The target is a DUF1805 domain-containing protein from a Lentisphaerota bacterium, and the sequence shown may be one domain of it.

Target sequence: MEIITVGGKQFTSYRIPFSGCNLLFISGETGALGCGYFSLEAANKFGHALAIVSGVNSFHDMMSAEVKACSEKAVEMGVTVGMSGAEALLKMN

Starting design, a nanobody, numbered sequentially along the chain as shown: QVQLQESGGGLVQAGGSLRLSCAASGRTVSTYDMGWFRQAPGKEREFVAAILRGGGVTYDADSVKGRFAISRDNAKNTVYLQMNSLKPEDTAVYYCAAREKPSPGFDERKFDYWGQGTQVTVSS

The two are predicted to dock like this:
């Protein structure tokens, strides 16, 4: 677990080593940025703000990566596919 | 298509400062991730700094952290690199670059548009 700062705000970040890759998740107070292993189906079922990036192996990769998908709640908060992970995280928090 | 032109390079003494400019035409810089790269003689081109679209989150390479700062002026459609506490190791051709899509990290191969470069020479 690591605390990271994005746009002057603090986020809790998690890295789980898995089969030679990293499962990555960055949690804010009201929304999160996840790697491709995370399910939007669950986020939509529970009304959670979640955006997904892929092709990432570090938290810095996640911040610069393209949002490939986002939950309905994330859309309501201003997240769109094609924005950077950093922008999405700030929009959701 | 965006066209990029760097300026502001030159000869400066170690410990000095220099500000590079990257003027863009064709498209608004705020719609791209913008970056600065540099290439010293005999070395691979390396990442220096980036400013992301939207909210303008910035990144700096470890070698320049605390000394260089990237910024953007949307009204002038220009990106800047403020270089302070310059060292002889900073001697290089500096390139401005833009990419259409966000991508993990700042590999130069992910950048679509490049300027011609501007020489910075830091003397001891």
């Amino acid at each position: 677990m690591e605390i990271i700062t994005v746009g002057g705000k603090q986020f809790t970040s998690y890295r789980i080593p898995f089969s030679g890759c990293n499962l990555l998740f960055i949690s804010g107070e009201t929304g999160a940025l996840g790697c491709g292993y995370f399910s939007l189906e669950a986020a939509n079922k529970f009304g959670h703000a979640l955006a997904i990036v892929s092709g990432v192996n570090s938290f810095h990769d996640m911040m610069s990566a393209e949002v490939k998908a986002c939950s309905e709640k994330a859309v309501e908060m201003g997240v769109t596919v094609g924005m950077s992970g950093a922008e999405a995280l700030l929009k959701m928090n | 298509q965006v066209q990029l032109q760097e300026s502001g390079g030159g000869l400066v003494q170690a410990g000095g400062s220099l500000r590079l400019s990257c003027a863009a035409s064709g498209r608004t810089v705020s719609t791209y991730d913008m970056g600065w790269f540099r290439q010293a003689p005999g070395k691979e081109r390396e990442f220096v700094a980036a400013i992301l679209r939207g909210g303008g989150v910035t990144y700096d390479a470890d070698s320049v952290k605390g000394r260089f700062a990237i910024s953007r002026d949307n009204a002038k459609n220009t990106v800047y690199l403020q270089m302070n506490s310059l060292k002889p190791e900073d001697t290089a051709v500096y390139y401005c670059a833009a990419r259409e899509k966000p991508s993990p990290g700042f590999d130069e191969r992910k950048f679509d548009y490049w300027g011609q470069g501007t020489q910075v020479t830091v003397s001891s």

Structures and outcomes alike are computed, not measured: each effect on binding is a call based on how a structure prediction model judges the interface.

The first variant carries P to R at position 104, in CDR3, the nanobody's third binding loop. In the starting design, P104 rests against V56, D61 and A65 of the target. The predicted status of P104R is that affinity is greatly diminished versus the starting design, which therefore remains the working design. The model no longer places R104 reliably against the target, so no new contacts can be read. A plausible reason is that a long, charged side chain is a poor substitute for a compact, nonpolar one.

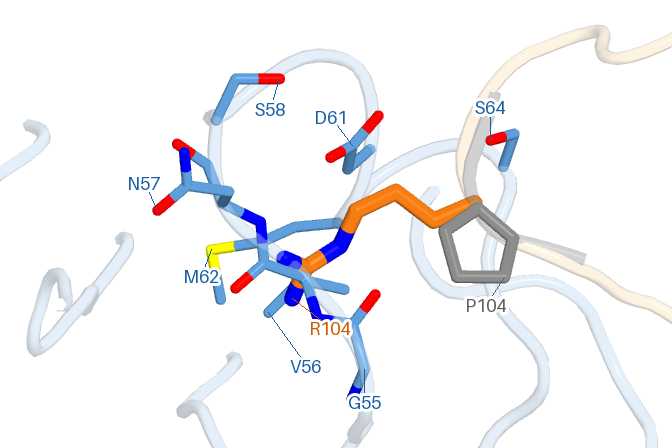
P104R laid onto the earlier design's pose, with the old side chain in gray, the new one in orange and target residues, among them V56, D61 and S64, in blue. Only one of the repeated predictions is pictured each time, with dashes for its possible hydrogen bonds; some don't hold up in repeat predictions, and the text doesn't count them.

The second variant has T to P at position 28, in CDR1. T28 has no lasting contact with the target in the working design. If T28P is made, predicted binding to the target is likely to be comparable, and the mutation is not carried forward. P28 makes no lasting contact either. The likely reason is simply distance: a side chain that does not meet the target has little direct influence on the interface.

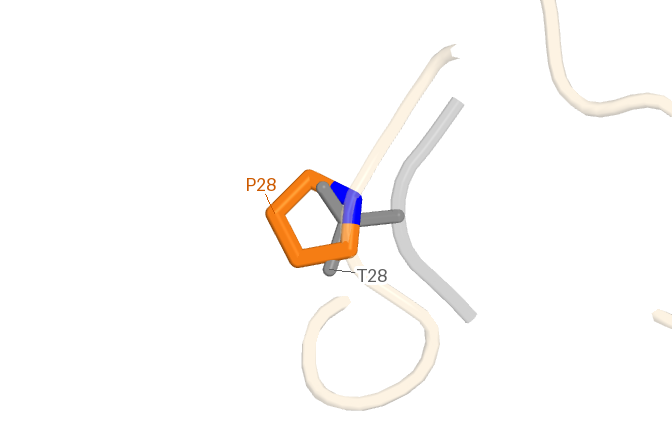
T28P in CDR1, where no target residue is close enough to be drawn.

Position 104 is then changed from P to G. The proline is still the one that lies against V56, D61 and A65 of the target. For the P104G variant, the predicted binding affinity declines by a large margin, and the working design stays as it is. Here too the model gives no dependable placement of the new residue. Glycine has no side chain, so the nonpolar surface that proline offers is gone, which may account for much of the loss.

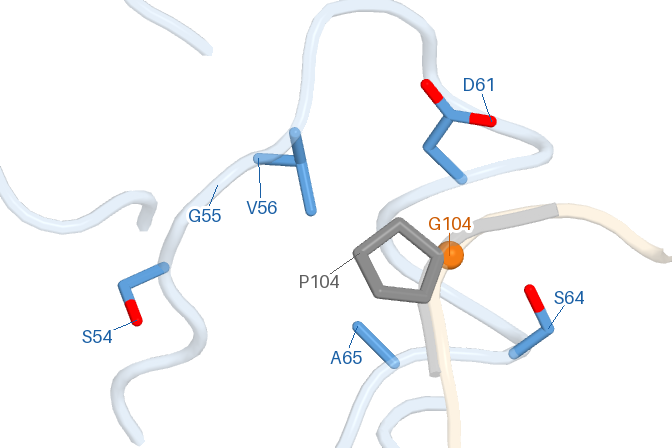
P104G in CDR3, with target residues including V56, D61 and A65.

The next variant carries L to Y at position 52, in CDR2. L52 sits at the edge of contact with four target residues, M63, S64, S84 and A86, touching each only lightly. There is reason to expect that L52Y makes binding much weaker, according to the model, and leucine is kept. The position of Y52 against the target cannot be read with confidence. Tyrosine is larger than leucine and carries a polar hydroxyl, so it may fit poorly beside M63 and A86, although the light contacts of the original residue do not by themselves explain so large an effect.

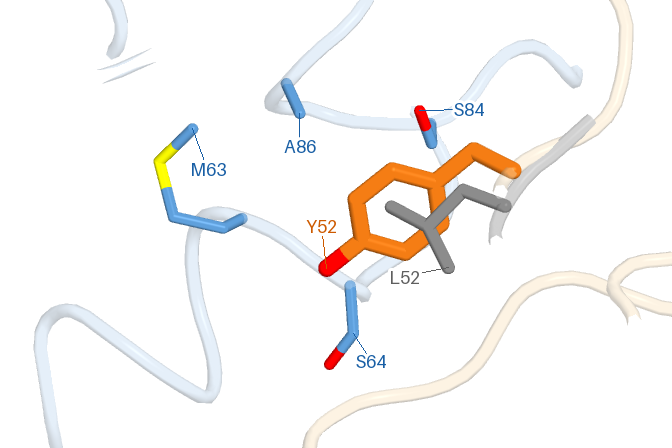
L52Y in CDR2, with target residues M63, S64, S84 and A86.

Position 104 is tested again, this time with P to S. The residue being replaced has the same neighbours as before: V56, D61 and A65 of the target. The predicted status of P104S is affinity far below that of the working design, which is retained. Once more the variant yields no trustworthy arrangement at the interface. Serine is small like proline but polar, and it probably offers too little nonpolar surface to take proline's place.

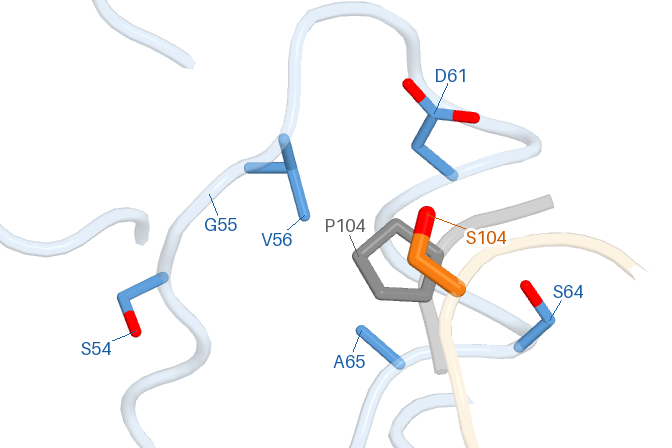
P104S in CDR3, with target residues including V56, D61 and A65.

The following variant has G to A at position 54, in CDR2. The glycine comes close to the target only at E87, and lightly. If G54A is made, binding to the target is likely to be better, by the model's estimate, and the mutation is carried forward into the working design. A54 now lightly meets A86, E87 and L90, all on one target helix. Around it, the binder's L52 settles against M63, R53 against E87, and the backbone of the binder's G55 hydrogen-bonds with that of the target's G7. Other contacts disappear: V57 with A86, P104 with V56, and F106 with S64. The added methyl group probably supplies a little nonpolar surface near A86 and L90.

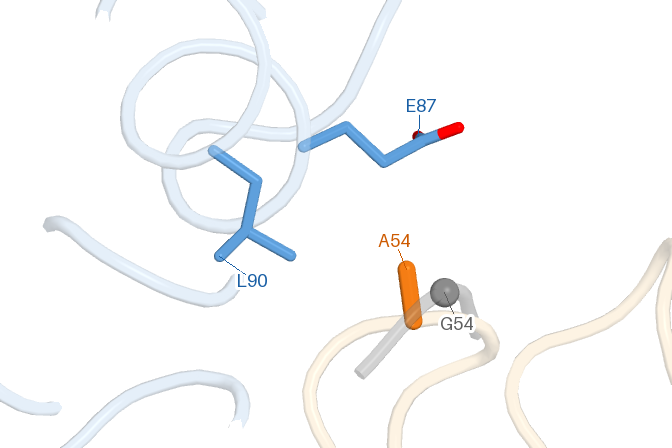
G54A in CDR2, with the old binder laid onto the new pose and target residues E87 and L90.

The next mutation is V to L at position 57, also in CDR2. In the working design V57 lies against V6, on a target strand, and M63, on a helix. For the V57L variant, the predicted binding affinity improves, and leucine joins the working design. L57 meets the same two residues, while the hydrogen bond from the side chain of the binder's Y59 to the backbone of H60 is lost. Leucine is one carbon larger than valine, so it may cover the nonpolar surface of V6 and M63 more fully, but the list of contacts does not itself show a gain.

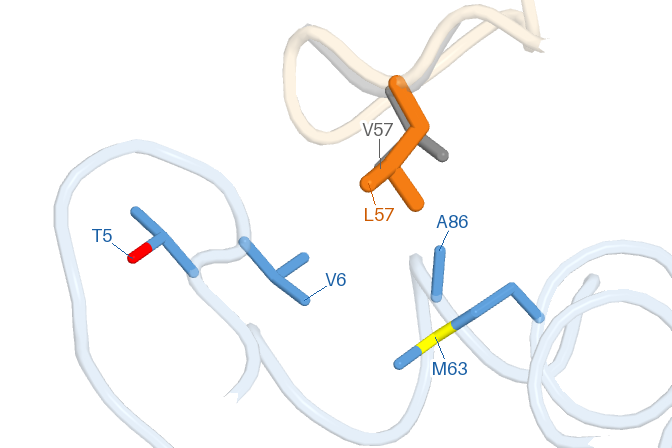
V57L in CDR2, with target residues T5, V6, M63 and A86.

Position 106, in CDR3, is changed from F to T. F106 touches S64 in the starting design but has no lasting target contact in the present working design. There is reason to expect that F106T makes binding to the target stronger, again as a prediction, and the mutation is carried forward. T106 does not engage the target either, and the packing of K101 against E66 is lost. The contacts therefore do not explain the improvement. At most, they suggest that an aromatic side chain is not needed here.

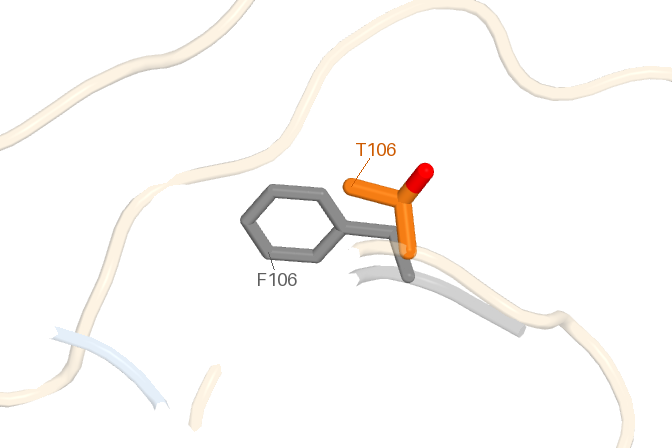
F106T in CDR3, where no target residue is close enough to be drawn.

P to G at position 104 is now tried in the altered working design, where the proline lies against the target's G55, D61 and A65. The predicted status of P104G is that affinity is severely diminished relative to the working design, and proline is kept. This time the glycine can be placed, and it makes only slight contact with D61, S64 and A65. P102 gains contact with M83, but the hydrogen bond from the backbone of G105 to S64 disappears. As in the earlier background, the missing nonpolar side chain is the likeliest cause.

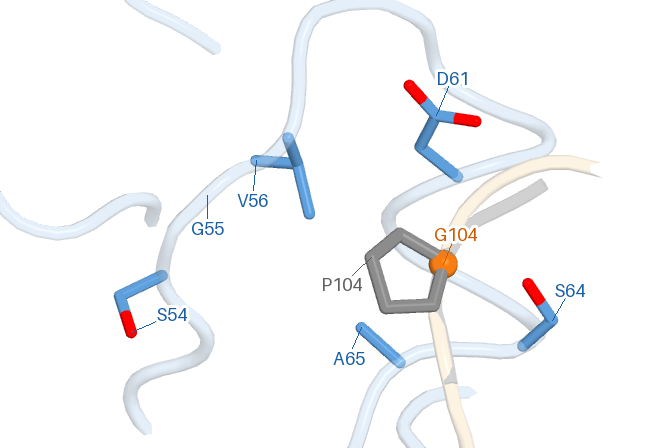
P104G in the altered design, with target residues including G55, D61 and A65.

The next variant carries G to E at position 55, in CDR2. The backbone of this binder glycine hydrogen-bonds with the backbone of G7, in a target loop. If G55E is made, predicted binding to the target is likely to be poorer, and the working design is unchanged. E55 only grazes G7, without the hydrogen bond. A54 shifts its contact from E87 to A86, and K101 comes near the target's K68, a residue of like charge. The bulk of glutamate probably interferes with the close approach of the two backbones.

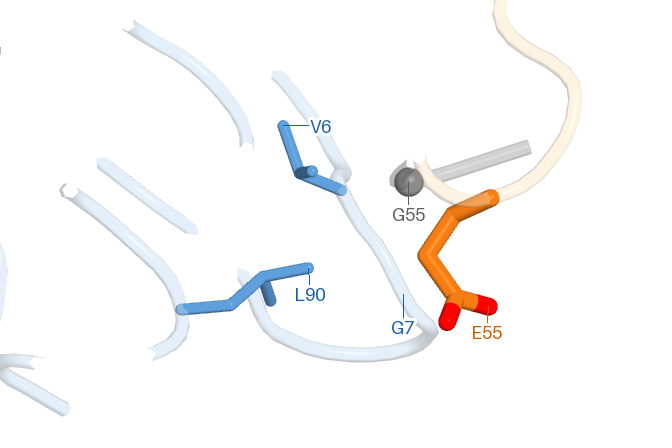
G55E in CDR2, with target residues V6, G7 and L90.

Y to L at position 59 follows, at the end of the CDR2 region. Y59 lies against H60, on a target helix. For the Y59L variant, the predicted binding affinity holds steady, and tyrosine stays in the working design. L59 keeps the contact with H60, although the hydrogen bond from the backbone of G105 to S64 is lost. Contact with H60 apparently does not depend on an aromatic ring, and a nonpolar side chain of similar reach seems to serve as well.

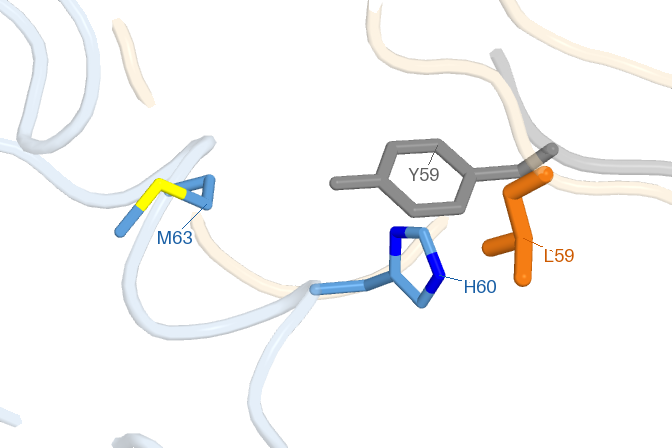
Y59L in CDR2, with target residues H60 and M63.

Position 57 is revisited with L to Y. The leucine in the working design covers V6 and M63. There is reason to expect that L57Y makes binding to the target neither stronger nor weaker, as modelled, and leucine is retained. Y57 reaches further, touching I4, V6, H60 and M63 and forming a hydrogen bond to H60, and A54 gains contact with A86. Against this, R53 loses E87 and the backbone of G105 loses its hydrogen bond to S64. The gains and losses may roughly cancel.

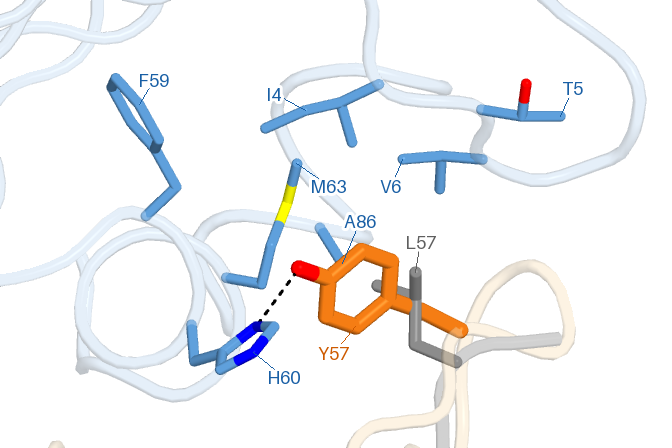
L57Y in CDR2, with target residues including V6, H60 and M63.

The next variant has R to Q at position 99, at the start of CDR3. R99 has only slight contact with S64 of the target. The predicted status of R99Q is a large loss of affinity from the working design, and arginine is kept. Q99 has no lasting target contact. A54 gains A86, and the backbone of G105 again loses its hydrogen bond to S64, a loss that also accompanies the neutral Y59L and L57Y and so is unlikely to be sufficient on its own. The mutation removes a positive charge, which may matter, but the contacts do not show how.

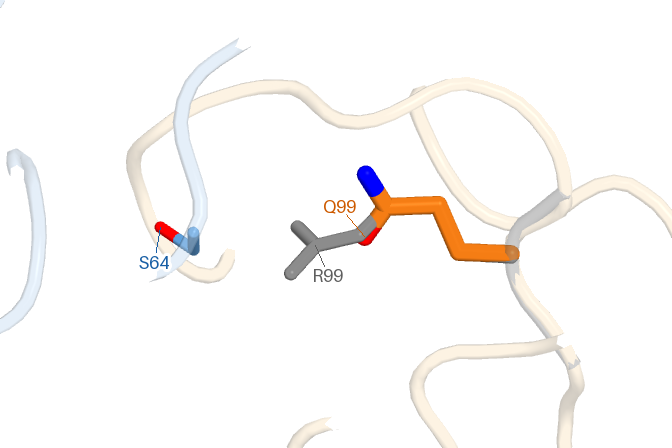
R99Q in CDR3, with target residue S64.

Position 55 is then changed from G to Y, again replacing the glycine whose backbone pairs with that of G7. If G55Y is made, binding to the target is likely to be much poorer, on the model's evidence, and the working design stands. Y55 lies against G7 and L90, but the backbone hydrogen bond is gone, and so is the contact between R53 and E87. New aromatic contact does not appear to compensate for the space that the large side chain takes up.

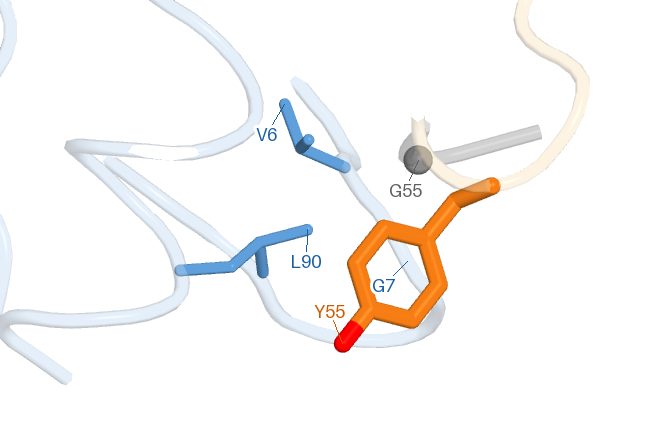
G55Y in CDR2, with target residues V6, G7 and L90.

S to E at position 103, in CDR3, comes next. The backbone of S103 hydrogen-bonds to S64 of the target, including its backbone. For the S103E variant, the predicted binding affinity declines sharply, and serine is kept. The same hydrogen bonds persist with E103, so the listed contacts do not account for the drop. One possibility is the new negative charge, since D61 and E66 of the target, both acidic, contact the neighbouring residues of this loop.

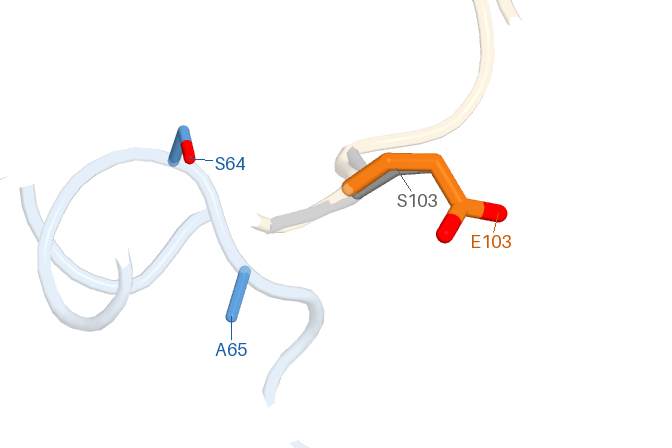
S103E in CDR3, with target residues S64 and A65.

The last variant carries P to V at position 104, where the proline lies against the target's G55, D61 and A65. There is reason to expect that P104V makes binding to the target far weaker, by the same kind of prediction, and it is not adopted. No reliable placement of V104 emerges. Because valine is also nonpolar and of similar size, nonpolar character alone seems insufficient, and the rigid ring of proline may be part of what the site requires.

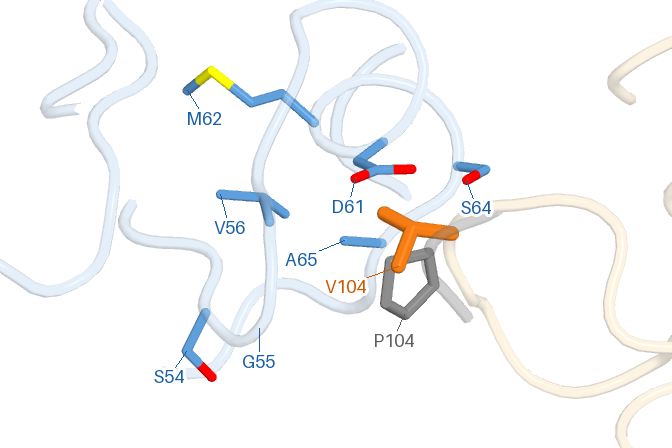
P104V laid onto the earlier design's pose, with target residues including G55, D61 and A65.

The best design overall is thus the one that combines G54A, V57L and F106T, and its predicted affinity is far better than that of the starting design.

Final design: QVQLQESGGGLVQAGGSLRLSCAASGRTVSTYDMGWFRQAPGKEREFVAAILRAGGLTYDADSVKGRFAISRDNAKNTVYLQMNSLKPEDTAVYYCAAREKPSPGTDERKFDYWGQGTQVTVSS

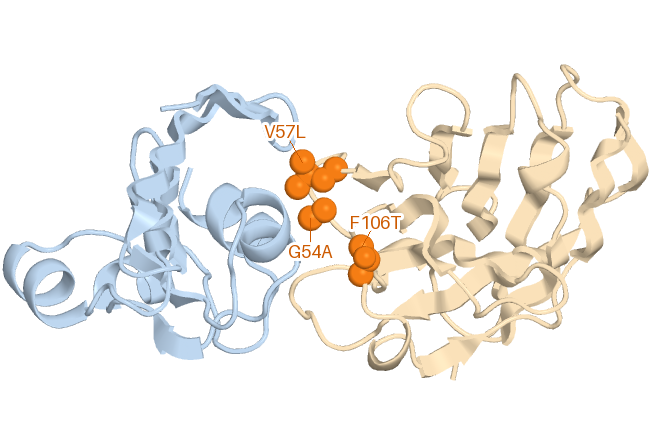
The whole final complex, with the target in pale blue, the binder in pale orange and the side chains that differ from the start as orange spheres.

In this design, the predictions favor an interface carried by CDR2 and CDR3. In CDR2, position 52 favors leucine, set against M63 and S64, over tyrosine. Position 54 favors alanine over glycine, and position 55 favors glycine, whose backbone can pair with that of G7; both larger side chains tried there are predicted to weaken binding. Position 57 calls for a side chain that covers V6 and M63, with leucine ahead of valine and tyrosine about equal to leucine. Position 59 needs contact with H60, which tyrosine and leucine provide equally well.

In CDR3, proline at position 104 is the clearest requirement, since arginine, glycine, serine and valine all cause large predicted losses. Serine is favored over glutamate at position 103, where the backbone bonds to S64, and arginine over glutamine at position 99, though the contacts explain neither preference. K101 forms a salt bridge with E66, and P102 lies against E66 and S84, but neither position is tested. Threonine is favored over phenylalanine at position 106, for reasons that remain unclear. What the predictions advise against, then, is bulk at position 55, any of the tested replacements for P104, and a negative charge at position 103.